Antibody variants against a Variovorax DUF2188 domain

An arginine stands out from a target helix, with aromatic residues on either side and a strand bearing valines nearby. This site belongs to a DUF2188 domain-containing protein from Variovorax, and the binder is an antibody Fv. All structures and binding effects here are computed, not measured.

Target sequence: MTATVVQLDLPPDWSCWLELQQTADGAYAGKAELREGAAQRCVLVIAQQPSREAALERLKFRAEYFIQEWAMRQRRGAVPPR

Starting heavy and light chains: VH: QVQLQESGPGLVKPSETLSLTCTVSGGSVFRIPIYWGWIRQPPGKGLEWIGSIFLDGETIYNPSLKSRVTISVDTSKNQFSLKMNSMTAADTAVYYCARLGFYADPSGSYFTFGVADYWGQGTLVTVSS VL: QSALTQPPSVSGAPGQRVAISCTGSSANNLEDNYVHWYQQLPRTAPKLLIYGSSSRPSGVPDRFSGSQSGTSASLVITGLQPEDEADYFCQSFDWLRSYVVFGTGTKVTVL

Structure prediction before any mutation:
Amino acid sequence: MTATVVQLDLPPDWSCWLELQQTADGAYAGKAELREGAAQRCVLVIAQQPSREAALERLKFRAEYFIQEWAMRQRRGAVPPR
Amino acid sequence: QVQLQESGPGLVKPSETLSLTCTVSGGSVFRIPIYWGWIRQPPGKGLEWIGSIFLDGETIYNPSLKSRVTISVDTSKNQFSLKMNSMTAADTAVYYCARLGFYADPSGSYFTFGVADYWGQGTLVTVSS
Amino acid sequence: QSALTQPPSVSGAPGQRVAISCTGSSANNLEDNYVHWYQQLPRTAPKLLIYGSSSRPSGVPDRFSGSQSGTSASLVITGLQPEDEADYFCQSFDWLRSYVVFGTGTKVTVL
Repeated sequence: MTATVVQLDLPPDWSCWLELQQTADGAYAGKAELREGAAQRCVLVIAQQPSREAALERLKFRAEYFIQEWAMRQRRGAVPPR
Repeated sequence: QVQLQESGPGLVKPSETLSLTCTVSGGSVFRIPIYWGWIRQPPGKGLEWIGSIFLDGETIYNPSLKSRVTISVDTSKNQFSLKMNSMTAADTAVYYCARLGFYADPSGSYFTFGVADYWGQGTLVTVSS
Repeated sequence: QSALTQPPSVSGAPGQRVAISCTGSSANNLEDNYVHWYQQLPRTAPKLLIYGSSSRPSGVPDRFSGSQSGTSASLVITGLQPEDEADYFCQSFDWLRSYVVFGTGTKVTVL
């Protein structure tokens, strides 16, 4: 199962698809796919969070950080081919 | 390109604390949403992950070592560190620092998490009286 | 934590094909996790050989290939060469348990 889209207030073309599970010790672990449109850009992990809310908050931070880095790389490394 | 280098003592007495530092050059610990970690290898044996740290301070540890391991980051120096308490002869190993994050090939279109794509050269730590 | 299981050694003559298996345990079954492979030449640090189960970093020859099916992964070396004599380790990140696990290691001997 069971990644579902989560609402993280990301920039317009970005979405985050999270699989979040509660571990045996009651913590939360997650694996999330960040997409720009239909394209997968990143898989993020979230480990050992005390609550669902804490997991989502950390996920948002990591997603925003990645999106900012991705945008900067596209400007620096996006020399047109040819 | 990213380079990692371990530094610290090569000899530790039993029961004492090992302290190692990894210096990252050619990149910034704060600029990439990945883990930085420590892996060890006893002479002639396999690889054992010790633990990792993310830029927001989250740590994850090998459960068998967690009670005596602390990993920290100093972002002003582009460094992360390992402390391991209560060293014994069984802890004699080569200790590596590594980037445990995603790998983006030169085309820039792919990645995966949890891959050790850059390794330090390793430092032998001997636990002996 | 339980290591991923690999054969202790495999061997082949120059030009032959060898395969190294990497099998998860009940605790680390690999089904929802990528598998990576490392080559370790004598007295050196491991070097990434295969990532994401089947992708080669730039500079890795195409005679190295990886695959994954269910609870098992495989590294194949075709056209075996003397410089391929090394230790090979698989590795996965168990995201659910927040745990990096390495395989037991396989020594490749070129006859």

Numbering runs sequentially along each chain. Binder residues are marked heavy or light, and each variant is built on and compared with the working design, the best so far.

1. Heavy Leu55→Ile alters a CDR-H2 residue that rests against target Phe61 and Tyr65. The predicted effect is neutral, and leucine stays. Isoleucine keeps only Tyr65, which heavy Pro33 now also touches, so the Phe61 contact seems dispensable.

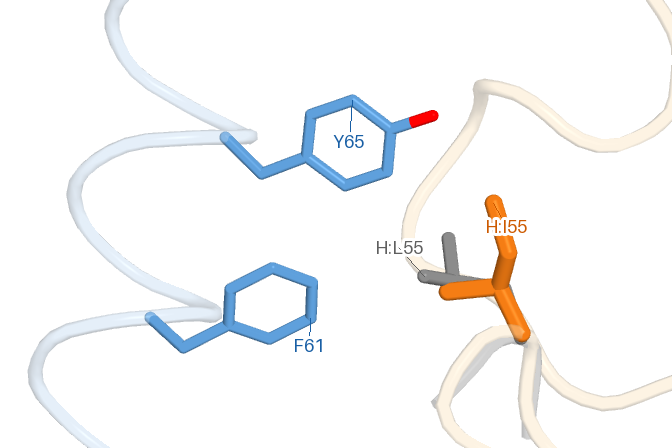
Heavy Leu55→Ile beside target Phe61 and Tyr65, with the old side chain gray, the new one orange and target residues blue. Dashes in these pictures mark polar contacts in a single prediction; the discussion ignores those that don't recur across predictions.

2. In CDR-H1, heavy Phe30→Trp enlarges a residue with a backbone hydrogen bond to target Tyr65. The prediction hardly moves, so phenylalanine remains. Tryptophan finds no lasting contact, though heavy Pro33 reaches Tyr65 and light Ser98 bonds to the backbone of target Gln48. The larger ring apparently adds little.

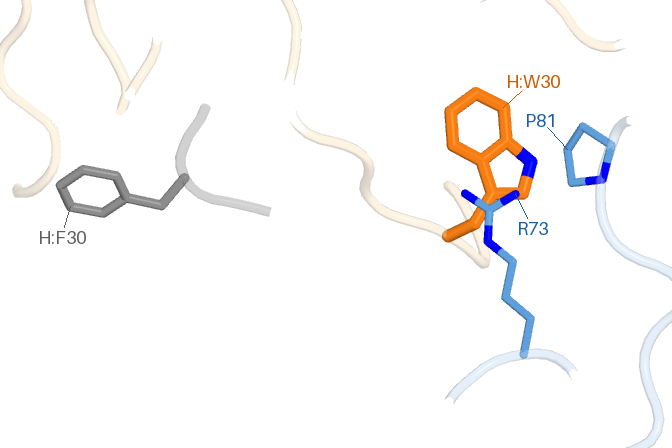
Heavy Phe30→Trp near target Arg73 and Pro81, with the old binder laid onto the new pose.

3. Heavy Phe113→Ile comes with light Ser98→Lys. The CDR-H3 phenylalanine covers target Val43 and Val45, while the CDR-L3 serine lies against target Ala47 and Gln48. The predicted effect is strongly negative, and both are dropped. No reliable binding pose emerges; the lost ring, the added charge or both could be responsible.

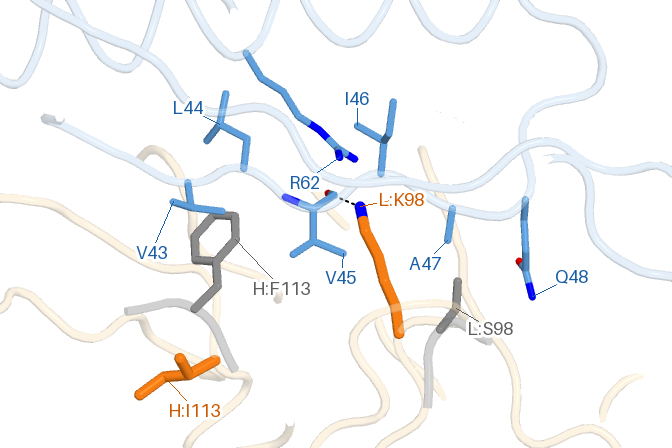
Heavy Phe113→Ile and light Ser98→Lys along the target stretch from Val43 to Gln48.

4. Heavy Asp56→Glu lengthens a CDR-H2 acid that forms salt bridges with target Arg58 and Arg62, and light Ser98→Arg replaces the serine beside target Ala47 and Gln48. This pair has a large negative predicted effect and is discarded. The complex cannot be placed with confidence. Glutamate preserves the charge, but its own effect cannot be separated from the arginine's.

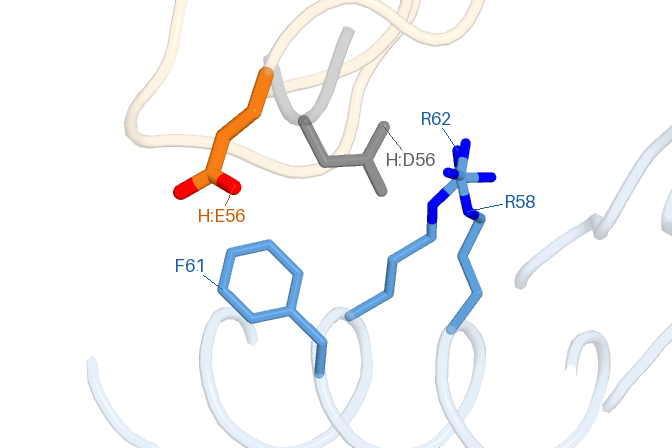
Heavy Asp56→Glu near target Arg58, Phe61 and Arg62, with the variant laid onto the earlier pose.

5. Heavy Tyr35→Leu removes a CDR-H1 hydrogen bond to target Arg62, alongside light Ser98→Arg next to target Ala47 and Gln48. Again the predicted effect is sharply negative, and neither is kept. The pose is uncertain. Leucine cannot replace the hydroxyl, but a basic residue at light 98 is common to these last three variants.

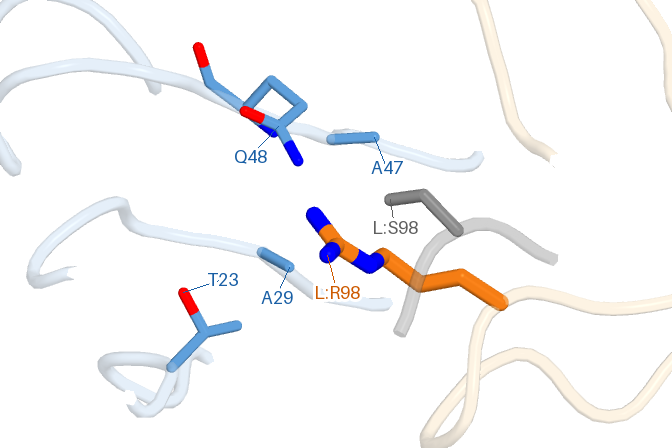
Light Ser98→Arg among target Thr23, Ala29, Ala47 and Gln48.

6. Heavy Pro33→Phe changes a CDR-H1 residue that contacts target Phe66. The predicted effect is positive, and the mutation enters the working design. The new ring also meets Phe66, plausibly giving fuller aromatic packing. Elsewhere, heavy Ile32 gains target Tyr65, heavy Ile60 gains target Ala47 and Gln48, and light Asp32 no longer sits close to the like charge of target Glu19.

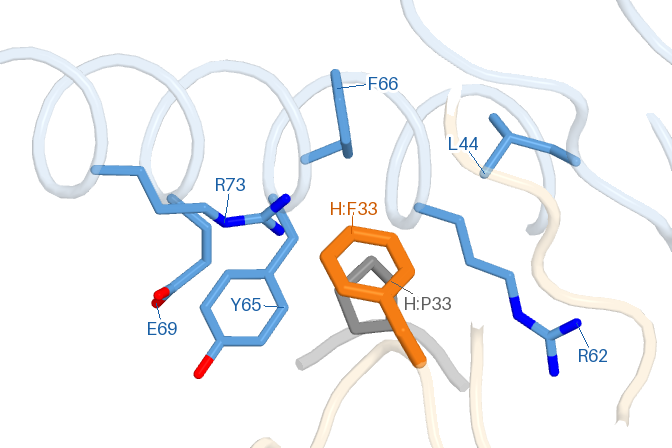
Heavy Pro33→Phe among target Leu44, Arg62, Tyr65 and Phe66.

7. Heavy Tyr110→Phe removes a hydroxyl in CDR-H3. The tyrosine pairs backbone to backbone with target Arg41 and Val43 and leans on target Phe66 and Trp70. With a neutral predicted effect, the mutation is not adopted. Phenylalanine retains these contacts and adds target Cys42, while heavy Thr112 bonds to the backbone of target Val45. The hydroxyl appears unnecessary.

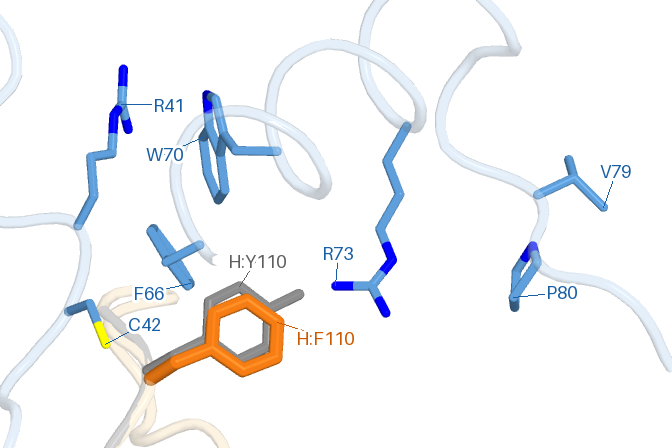
Heavy Tyr110→Phe beside target Arg41, Cys42, Phe66 and Trp70.

8. Two CDR-L3 mutations come together: light Phe93→Met, at a contact with target Val45, and light Leu96→Asp, at one with target Gln21. The predicted effect is heavily negative, so the working design stands. No dependable pose results. Losing the ring or putting an acid on the strand face carrying target Glu19 might explain it.

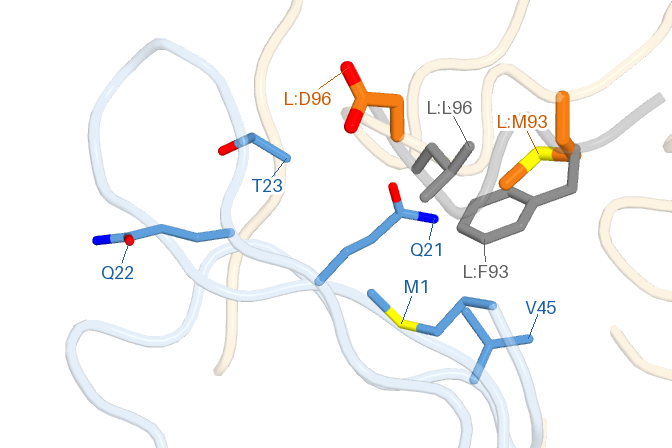
Light Phe93→Met and Leu96→Asp near target Gln21, Thr23 and Val45.

9. Light Ser98→Arg is now made alone. The serine touches target Ala47 and Gln48 and has a backbone hydrogen bond to Gln48. A strongly negative predicted effect rules it out. Arginine by itself leaves no convincing pose, suggesting that a long, charged side chain fits poorly here. It could therefore account for variants 4 and 5, whose heavy mutations remain unjudged.

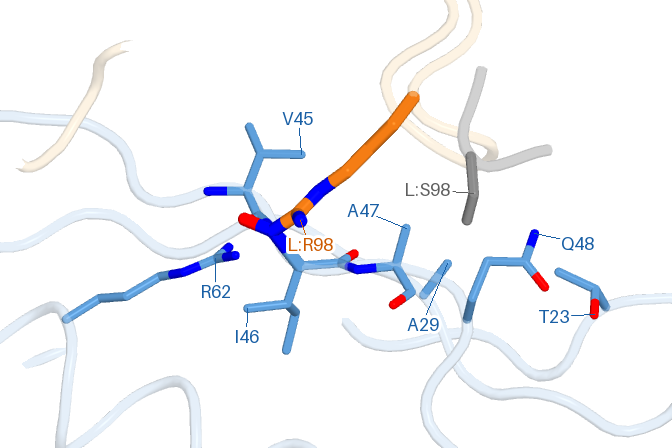
Light Ser98→Arg near target Ala29, Val45, Ala47 and Gln48.

10. Heavy Tyr35→His is paired with heavy Phe113→Ile. The tyrosine now only grazes target Val45 and Arg62, whereas the phenylalanine covers target Val43 and Val45. The predicted effect is negative, and both original residues stay. Histidine has no consistent partner, and isoleucine just brushes Val45. Thinner hydrophobic cover over the strand is a likely cause, though neither mutation is isolated.

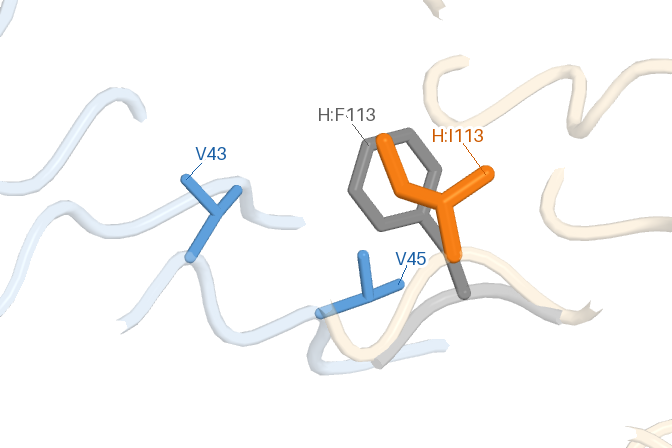
Heavy Phe113→Ile beside target Val43 and Val45.

11. Heavy Asp56→Trp and Glu58→Tyr replace two CDR-H2 acids. The aspartate forms salt bridges with target Arg58 and Arg62 and touches target Phe61; the glutamate pairs with Arg58 and hydrogen-bonds to target Gln49. For this pair the predicted effect is severely negative, and it is set aside. No credible pose remains, probably because bulky neutral rings cannot balance the arginines' charge.

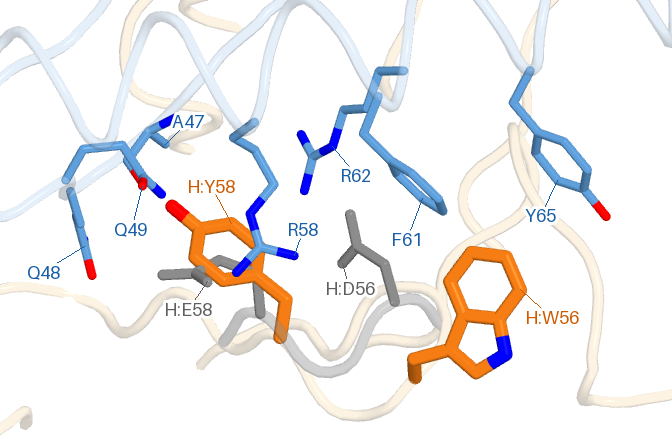
Heavy Asp56→Trp and Glu58→Tyr near target Gln49, Arg58 and Arg62, with the variant laid onto the earlier pose.

12. Heavy Ser109→Thr is combined with heavy Tyr110→Phe. The serine hydrogen-bonds to target Gln40, and the tyrosine joins the target strand while resting on target Phe66 and Trp70. Here the predicted effect is positive, and both are carried forward. The earlier contacts persist, both residues reach target Cys42, and phenylalanine adds target Pro81. Since Tyr110→Phe alone was neutral, the gain probably involves threonine's extra methyl group, alone or together with the ring.

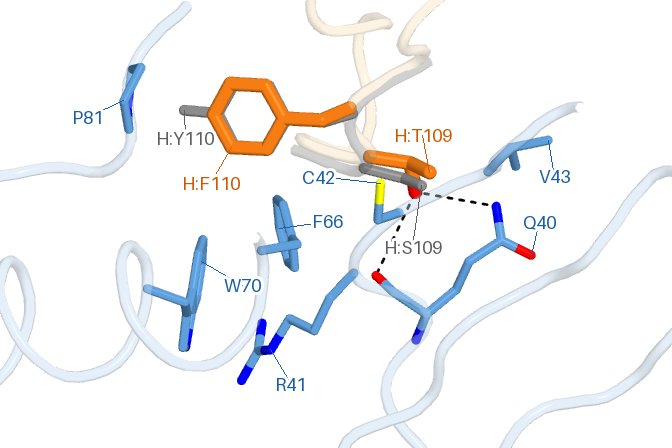
Heavy Ser109→Thr and Tyr110→Phe beside target Gln40, Cys42, Phe66 and Trp70.

13. Heavy Ile32→Val shortens a CDR-H1 side chain lying against target Phe61 and Tyr65. The predicted effect is negligible, and isoleucine is retained. Valine touches target Tyr65 and Glu69, while heavy Leu55 takes up Phe61, perhaps compensating.

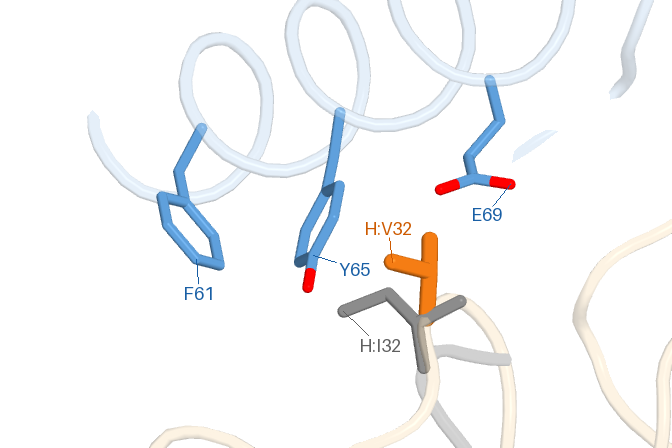
Heavy Ile32→Val near target Phe61, Tyr65 and Glu69.

14. Heavy Glu58→Asp accompanies heavy Ala104→Glu. The glutamate now contacts target Ala47, Gln49 and Arg58 and forms a salt bridge with target Arg62; the CDR-H3 alanine scarcely reaches target Pro81. The predicted effect is positive, and the working design takes both. Aspartate gives up Ala47, keeps the Gln49 hydrogen bond and bridges both arginines, which may explain the gain. Heavy Glu104 has no stable contact, but its contribution cannot be excluded.

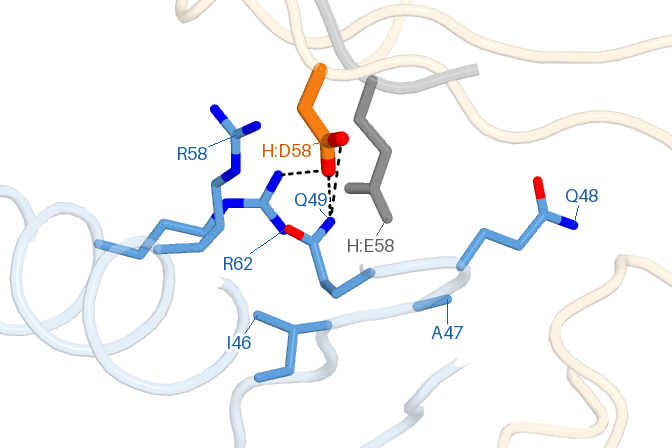
Heavy Glu58→Asp beside target Ala47, Gln49, Arg58 and Arg62.

15. Heavy Phe54→Leu changes a CDR-H2 ring against target Arg62, and light Trp95→Tyr shrinks a CDR-L3 ring spanning target Glu19, Ala29, Gly30, Lys31 and Val45. Together their predicted effect is neutral, and neither is adopted. Leucine hardly meets Arg62, tyrosine keeps only Lys31, and heavy Asp56 and Ile60 lose some packing. The contacts do not explain why this costs so little.

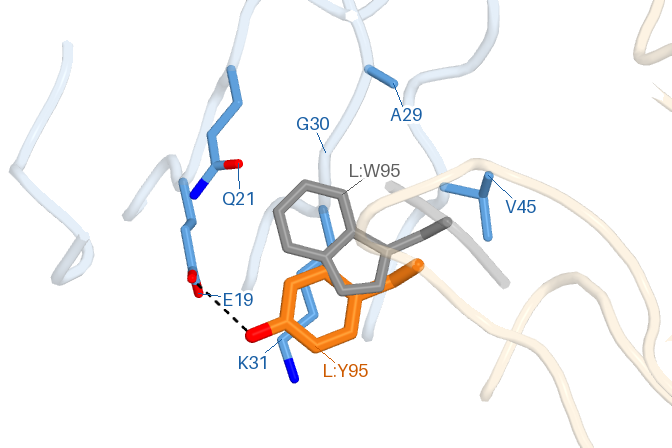
Light Trp95→Tyr over target Glu19, Ala29, Gly30, Lys31 and Val45.

16. Light Trp95→Tyr, at the same broad patch, is joined by light Ser98→Ile, where serine touches and hydrogen-bonds to target Gln48. The prediction is essentially unchanged, as is the working design. Tyrosine meets target Lys31, Val43 and Val45, while isoleucine covers target Ala29, Gly30 and Ala47. Light Leu96 trades packing on target Gln21 for a backbone hydrogen bond. Light 98 thus seems able to hold a moderately larger, uncharged residue, at least beside the smaller ring.

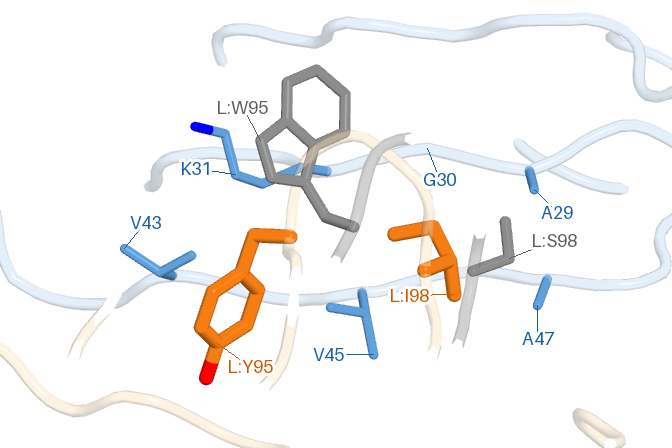
Light Trp95→Tyr and Ser98→Ile near target Ala29, Lys31, Val45 and Ala47, with the old binder laid onto the new pose.

17. Heavy Phe110→Asp comes with light Asp32→Glu. The phenylalanine bonds through its backbone to target Arg41 and Val43 and nestles against target Cys42, Phe66 and Trp70; the CDR-L1 aspartate only skims target Lys31. The predicted effect is strongly negative, and both are rejected. No trustworthy pose is found. A charge in the aromatic pocket is the likelier cause, although the light mutation may contribute.

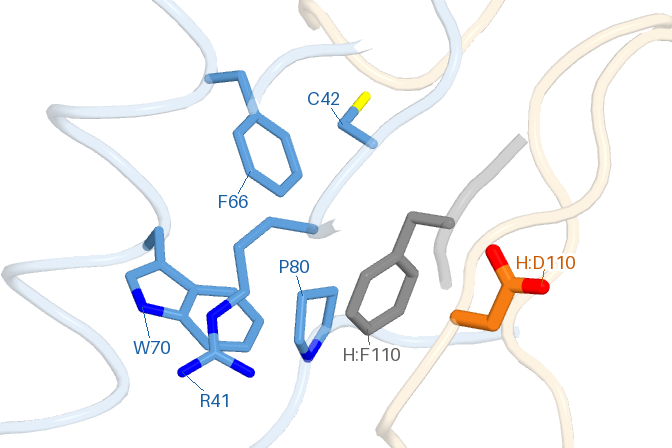
Heavy Phe110→Asp near target Cys42, Phe66 and Trp70, with the variant laid onto the earlier pose.

The best design is variant 14, carrying heavy Pro33→Phe, Glu58→Asp, Ala104→Glu, Ser109→Thr and Tyr110→Phe with an unchanged light chain. Its predicted binding is far better than the starting design's, and its interface is modelled with moderate confidence.

Final heavy and light chains: VH: QVQLQESGPGLVKPSETLSLTCTVSGGSVFRIFIYWGWIRQPPGKGLEWIGSIFLDGDTIYNPSLKSRVTISVDTSKNQFSLKMNSMTAADTAVYYCARLGFYEDPSGTFFTFGVADYWGQGTLVTVSS VL: QSALTQPPSVSGAPGQRVAISCTGSSANNLEDNYVHWYQQLPRTAPKLLIYGSSSRPSGVPDRFSGSQSGTSASLVITGLQPEDEADYFCQSFDWLRSYVVFGTGTKVTVL

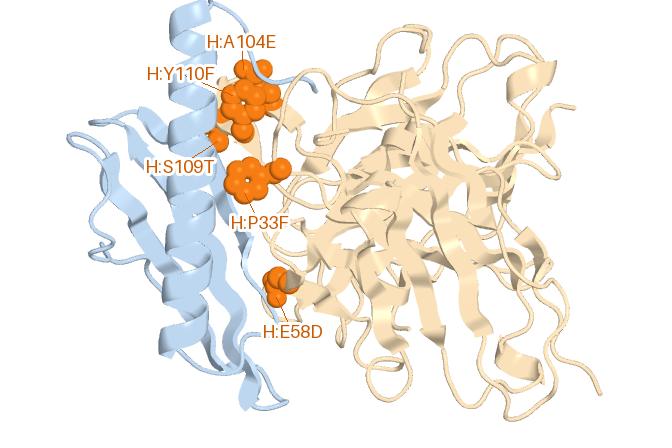
The final complex, with the target pale blue, the binder pale orange and side chains that differ from the start as orange spheres.

On this target, the predictions favor acids facing Arg58 and Arg62, supplied by aspartates at heavy 56 and 58. They favor aromatic rings around target Phe66: phenylalanine at heavy 33, which finally also reaches target Leu44, Arg62 and Tyr65, and phenylalanine or tyrosine at heavy 110 against target Trp70. CDR-H3 pairs its backbone with the target strand at Arg41 and Val43, and threonine at heavy 109 suits target Gln40 and Cys42. Hydrophobic cover over target Val43 and Val45 comes from heavy Phe111 and light Phe93 and Trp95, the last apparently replaceable by tyrosine.

The clearest thing to avoid is arginine at light 98, and probably lysine too. On the weaker evidence of paired mutations, the predictions also disfavor replacing the CDR-H2 acids with rings, placing an acid at heavy 110 or light 96, and giving up the rings at heavy 113 or light 93.